Designing a minibinder for a YCII-related domain-containing protein

The starting design is a helical minibinder of 74 residues, with no reliably predicted position on its target, a YCII-related domain-containing protein. All structures and binding effects here are computed and would need confirming by experiment.

Target, possibly a single domain: MAEMQQWLYRIQPVRPEMLTDGPTPEEASITEQHFEYLQELMGKGIVIMAGRTQNTGYSSFGIIVFKAENEDAARAIMHNDPAIRQRQFRAELFPYRIALLEPGNV

Starting binder: GLLSIETLIAMRKSMPLKSFLKVINAQIDLAEERYQNLKDDPNASKEEVKKAKEYYDKANSILFDVKEELYKSQ

Folding the sequences together gives this model.
Amino acid sequence: MAEMQQWLYRIQPVRPEMLTDGPTPEEASITEQHFEYLQELMGKGIVIMAGRTQNTGYSSFGIIVFKAENEDAARAIMHNDPAIRQRQFRAELFPYRIALLEPGNV
Amino acid sequence: GLLSIETLIAMRKSMPLKSFLKVINAQIDLAEERYQNLKDDPNASKEEVKKAKEYYDKANSILFDVKEELYKSQ
């Protein structure tokens, strides 16, 4: 039985113009906090990967794939993200399963 | 206050999608605040916390669906 579960949260900016027109200085600062948060969690073995689509339209999104003991722990990780807590990104949480992963293909 | 999910679904159908974005974003802000307050409240029941989580998740799901619909209309 696995000790940790796998989870994903999907993010989109609250203000879509952040992508088309560029971030405000405050948005850029919050984005940096968001990236640092994910780097810290990756260093702790919690975040497995983070990425985003490269388009700027309404269909753009980012994903964070990570480990947590249970749903409550996963939800805390999502809500503690500085970009979500400061209402720059909206997020939806999913239980997840990594079906295939090959680090050598990066 | 928080509008019911049924009300949000009805509003989505009855107003321009860009106008609805303002409504749903305000509701998600309120839903986040409610969840955060309840999860730390020793008097909150497990059922209240569960309902707040479910509302938050459903409201965000509605928002993502609306953005997908707006993308398809371009």

Each variant is compared with the parent sequence, the best design up to that point. Swaps are always in the binder, and target residues are identified as such.

1. What does F64K do in helix 3, where F64 has no established contacts? Computed binding goes down. The lysine variant also lacks a settled position, so no contact explains the loss.

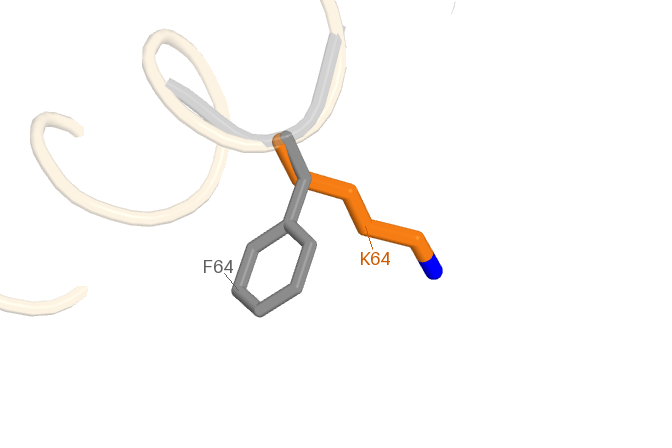
F64K, overlaid with no target residue nearby; close-ups show old side chains in gray, new ones in orange and target residues in blue. The close-ups each come from a single predicted structure, whose polar contacts are dashed; only those that persist from model to model count as bonds in the text.

2. D29, in helix 2, has no known partner either. How does D29E fare? Predicted binding is reduced. The swap keeps the charge and adds length, but docking remains too uncertain to suggest a cause.

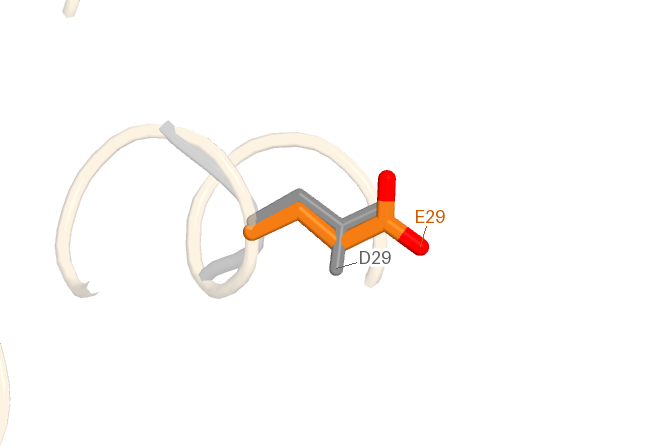
D29E, overlaid with no target residue nearby.

3. What if the still unplaced F64 takes a larger aromatic ring, in F64W? The swap is predicted to impair binding, and the tryptophan's contacts cannot be assigned with confidence.

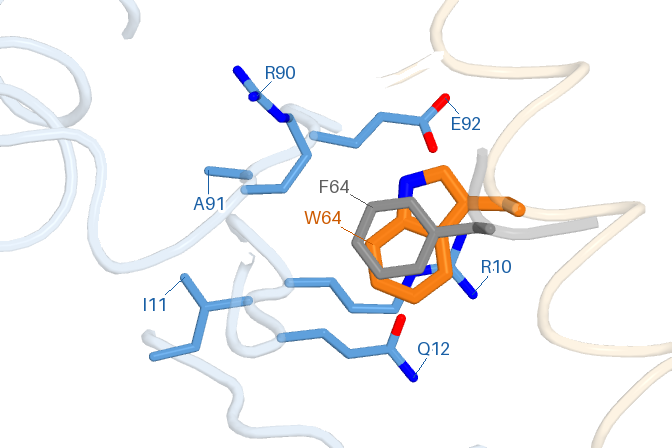
F64W beside target residues R10, I11, Q12, R90, A91 and E92.

4. What follows from E32K+Y56L+F64L, at one site in helix 2 and two in helix 3, all without defined contacts? Predicted affinity decreases. No reliable complex emerges, and the charge reversal cannot be separated from the removal of two rings.

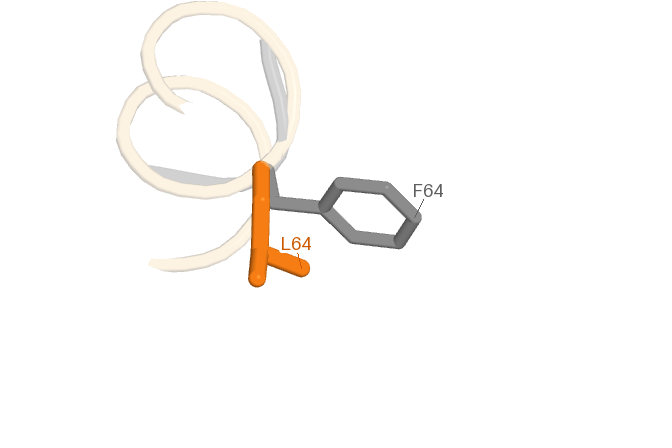
F64L, overlaid with no target residue nearby.

5. How does Y56V alone act on a tyrosine with no established partner? It is predicted to be deleterious. Valine is smaller and less suited to helices, but without dependable docking that explanation is speculative.

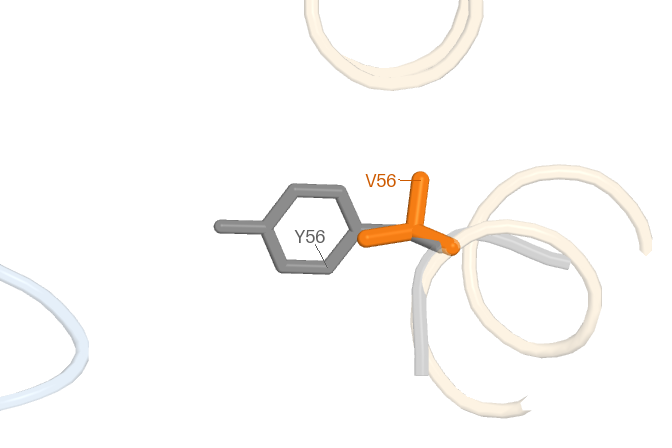
Y56V, overlaid with no target residue nearby.

6. D29, Y56 and L63 all lack defined contacts. What happens with D29E+Y56M+L63V? Computed binding goes down, and the unsettled complex cannot show which swap is responsible.

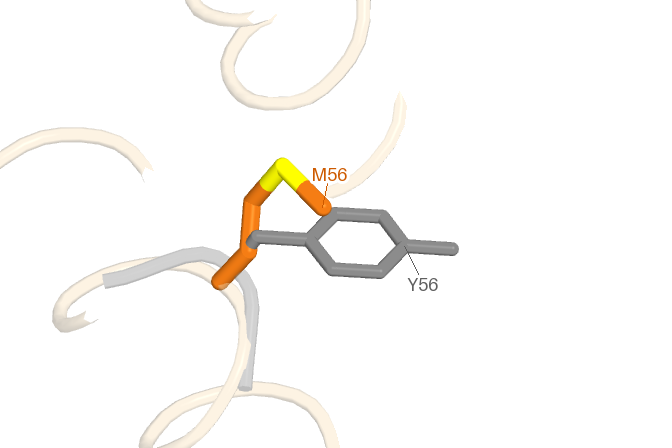
Y56M, overlaid with no target residue nearby.

7. What is the effect of Q36E, which adds a charge at a helix 2 site with no known partner? Predicted binding is essentially unchanged, and the binder's placement stays uncertain.

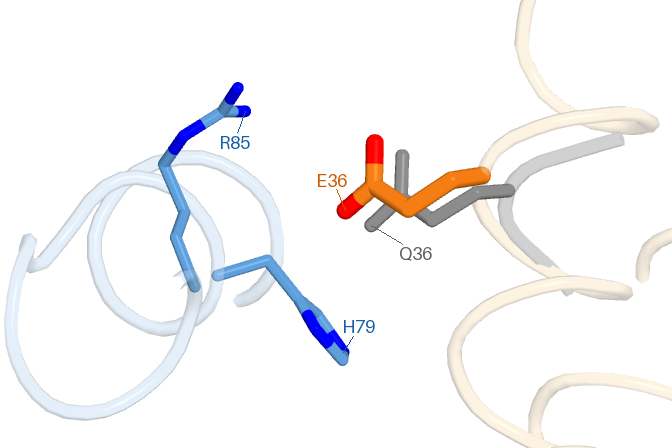
Q36E beside target residues H79 and R85.

8. What comes of L63F, replacing an unplaced helix 3 leucine with an aromatic residue? Predicted affinity increases. The binder now takes a defined position, with F63 against the target's V14 and R90. A broad, nonpolar ring probably suits both the valine and the arginine's long side chain. This variant becomes the parent sequence.

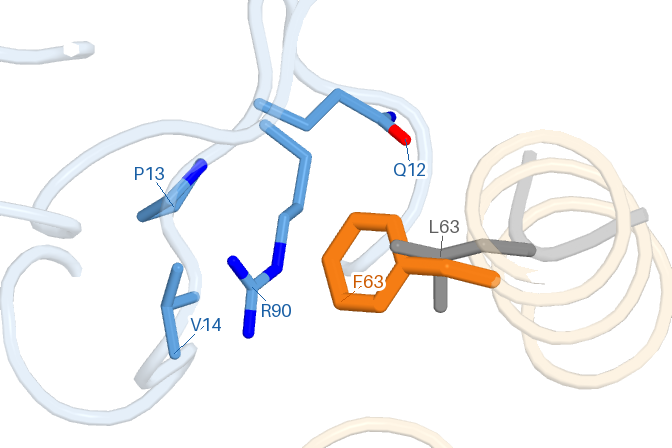
L63F beside target residues Q12, P13, V14 and R90.

9. With F63 resting on the target's V14 and R90, what does F63A do? Computed binding goes down sharply, and the defined docking disappears. A methyl group presumably cannot cover the same surface, which supports a role for the ring as an anchor.

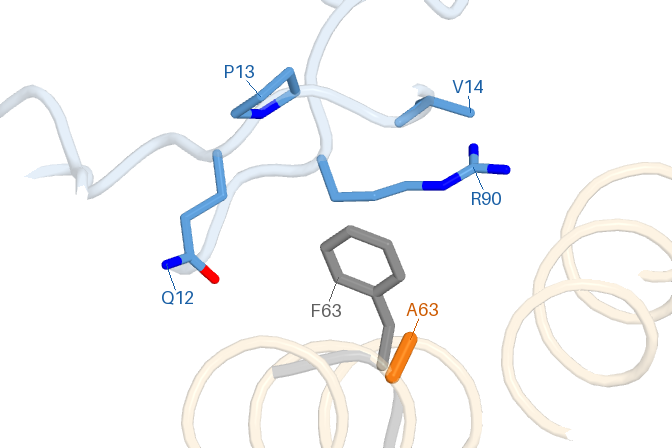
F63A, overlaid on the parent complex beside target residues Q12, P13, V14 and R90.

10. S61, in helix 3, only grazes the target's E92. How does S61V fare? Predicted binding is reduced, and the binder's placement becomes uncertain. So light a contact hardly explains this, though a branched valine may disturb the helix.

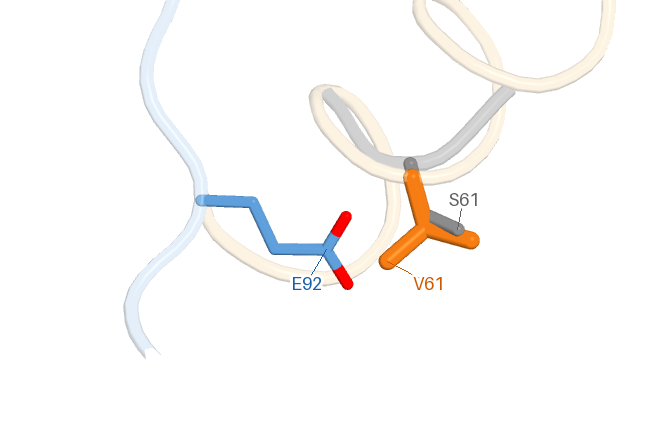
S61V beside target residue E92.

11. Y71, late in helix 3, lies against the target's S59. What is the result of Y71A? Predicted affinity increases greatly. A71 touches the target's Y58 as well as S59, and F64 gains packing on the target's R10 and I11. Meanwhile F63 leaves the target's V14, and N25 and N60 lose hydrogen bonds to the target backbone. The small side chain probably lets the helix sit closer to this loop. Y71A joins the parent sequence.

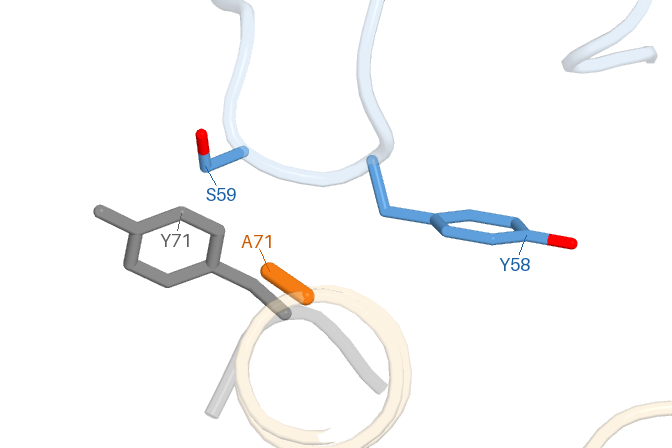
Y71A beside target residues Y58 and S59.

12. D29 now lies against the target's R87 and forms salt bridges with it and R90. What does D29R do? It is predicted to impair binding severely. R29 still touches the target's R87, but puts one positive charge beside another. Lost attraction and added repulsion likely outweigh the gains elsewhere, including a salt bridge from E33 to that arginine. The earlier D29E loss, in an undocked binder, says little about this pairing.

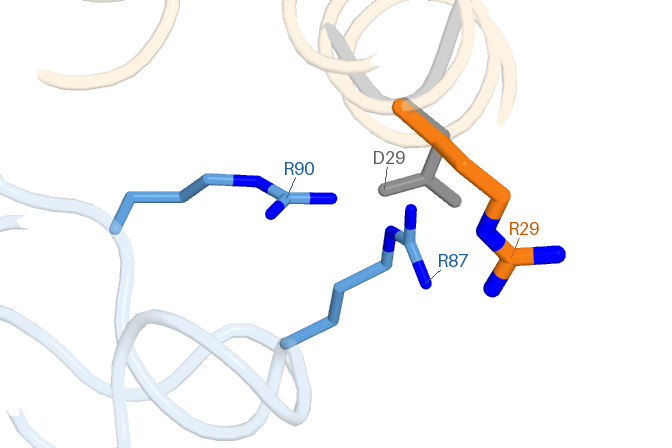
D29R beside target residues R87 and R90.

13. I28 contacts the target's R90, D40 has no lasting partner, and terminal Q74 rests on the target's Y58, hydrogen bonding to its backbone. How does I28V+D40E+Q74D compare? Computed binding goes down. V28 keeps its contact and E40 finds none, while D74 loses its hold. K53 and D57 also lose salt bridges to the target's E71 and R75, respectively, although N25 and N60 regain their hydrogen bonds. No single swap can be blamed.

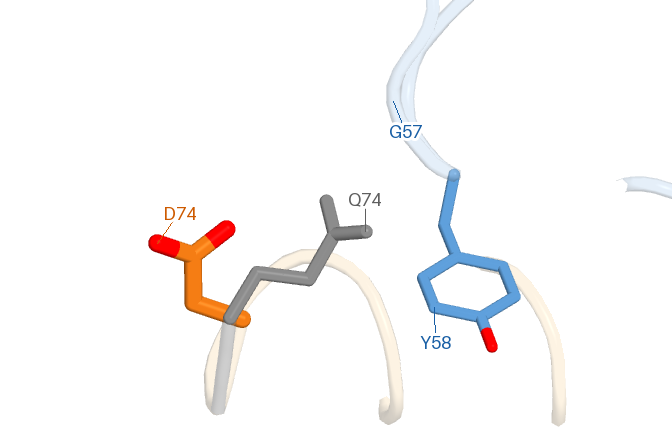
Q74D beside target residues G57 and Y58.

14. E33 brushes the target's R87, Y56 rests on its H79, and Q74 holds its Y58. What follows from E33N+Y56M+Q74N? The combination is predicted to be deleterious. N33 hydrogen bonds to the target's R87, but M56 scarcely reaches the histidine, and N74 keeps the packing without the backbone bond. Either loss could contribute, though the swaps are not separated.

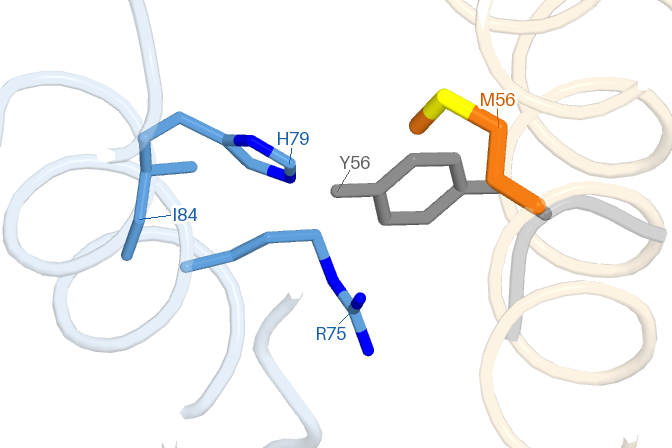
Y56M beside target residues R75, H79 and I84.

15. In helix 3, F63 contacts the target's R90, F64 spans its strand residues R10 to Q12 and R90 to E92, and L70 meets its Y58. What happens with F63Y+F64I+L70V? Predicted affinity decreases steeply, and no dependable docking remains. Adding a hydroxyl and shrinking two side chains may disrupt the nonpolar face, but their separate effects are unknown.

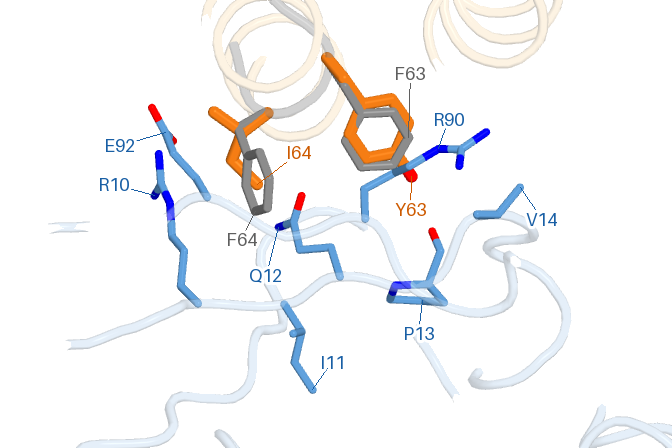
F64I and F63Y, overlaid on the parent complex near target residues R10, Q12, V14, R90 and E92.

16. S19, in helix 2, has no lasting partner. K67, in helix 3, touches the target's Q12 and Y58 and hydrogen bonds to its P13 backbone, while Q74 holds its Y58. What does S19E+K67M+Q74D do? Predicted binding is improved. M67 gives up the hydrogen bond but adds the target's P16 to its packing, D74 keeps only packing, and E19 remains free. L21 and N25 gain contacts with the target's P16 and V14, respectively, while the salt bridges from K53 and D57 break. Uncharged methionine may suit the proline and tyrosine surfaces, but no variant isolates it. All three swaps enter the parent sequence.

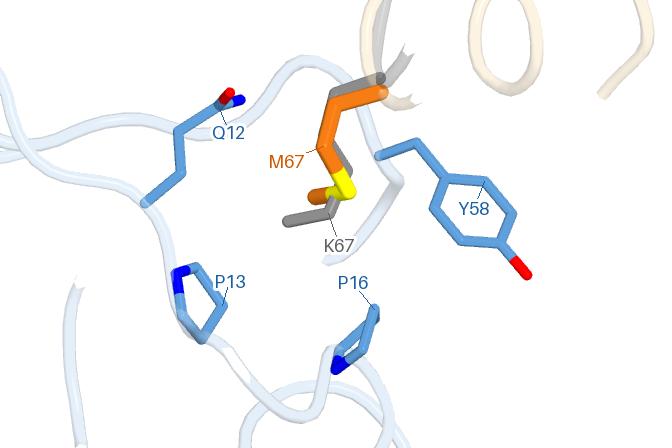
K67M beside target residues Q12, P13, P16 and Y58.

17. A71 sits against the target's Y58 and S59. What is the effect of A71L? Computed binding goes down markedly. L71 touches only the serine, as Y71 did, although K18 gains a hydrogen bond to the target's Y58. With both larger residues faring much worse than alanine, space here seems limited.

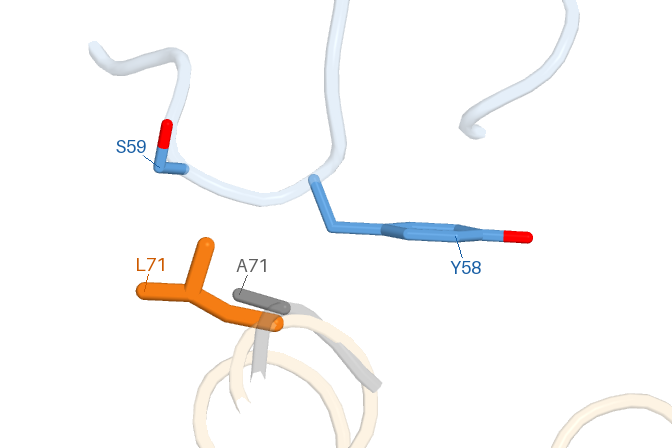
A71L beside target residues Y58 and S59.

18. D40, in helix 2, has no persistent target contact. How does D40E fare alone? It is predicted to be neutral. E40 likewise finds no partner, so the extra length probably goes unused.

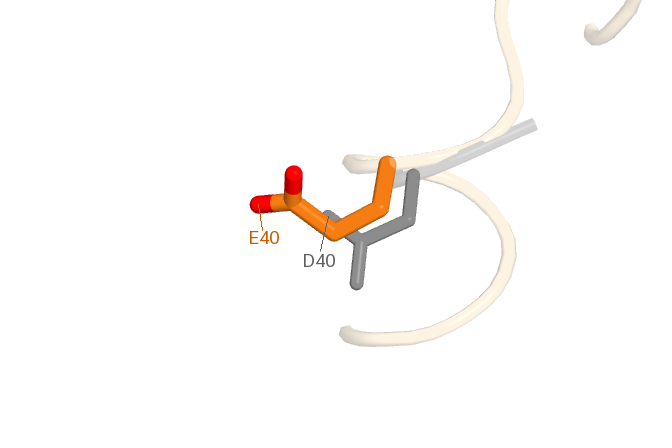
D40E, with no target residue nearby.

19. Like D40, the helix 3 residues K58 and E68 make no lasting contact. What comes of D40E+K58Q+E68S? Predicted binding is about the same. None of the replacements engages the target, which may explain why removing two charges is tolerated. The parent sequence stays.

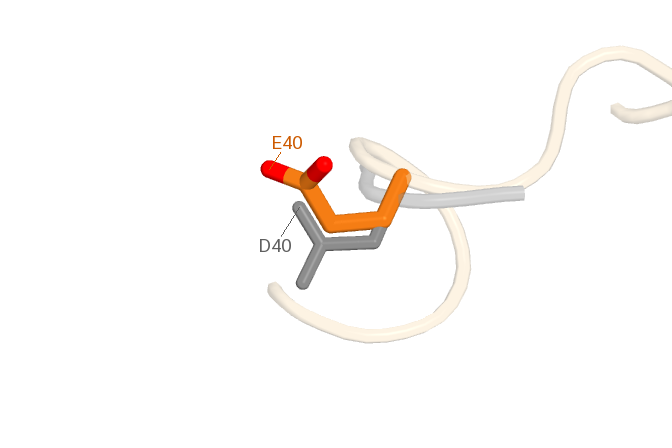
D40E in the triple variant, with no target residue nearby.

The best design is variant 16, carrying S19E+L63F+K67M+Y71A+Q74D. Its interface is confidently modelled, and its predicted binding is greatly improved over the start.

Final binder: GLLSIETLIAMRKSMPLKEFLKVINAQIDLAEERYQNLKDDPNASKEEVKKAKEYYDKANSIFFDVMEELAKSD

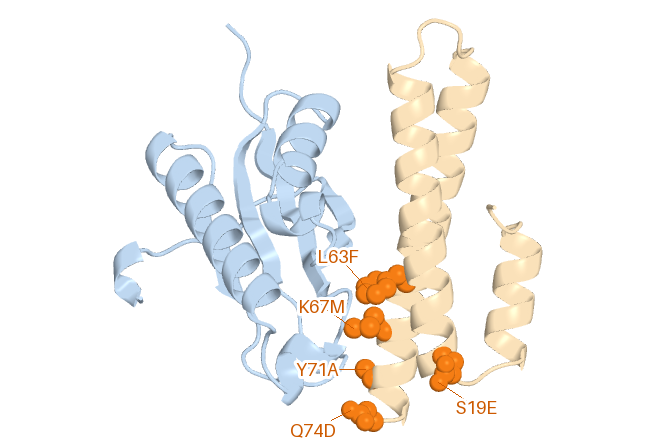
The final complex, with the target pale blue, the binder pale orange and the changed side chains as orange spheres.

The predictions favor a largely nonpolar face on helix 3. Phenylalanine at binder position 63 covers the target's V14 and R90, and alanine at 71 fits against its Y58 and S59; both choices rest on single swaps. F64 lies across the target's Q12 and R90 to E92, M67 meets its Q12, P16 and Y58, and L70 adds packing on that tyrosine. Support for these three comes from contacts and combined swaps, and for F64 also from losses in the undocked binder.

On helix 2, the predictions favor aspartate at 29, facing the target's R87 and R90, with E32 also pairing with that R87. N25 and, on helix 3, N60 supply hydrogen bonds to the target backbone at V14 and A91. Binder positions 40, 58 and 68 appear tolerant of the polar swaps tried. The changes to avoid are a positive charge at 29, loss of the ring at 63, valine at 61 and a bulky side chain at 71.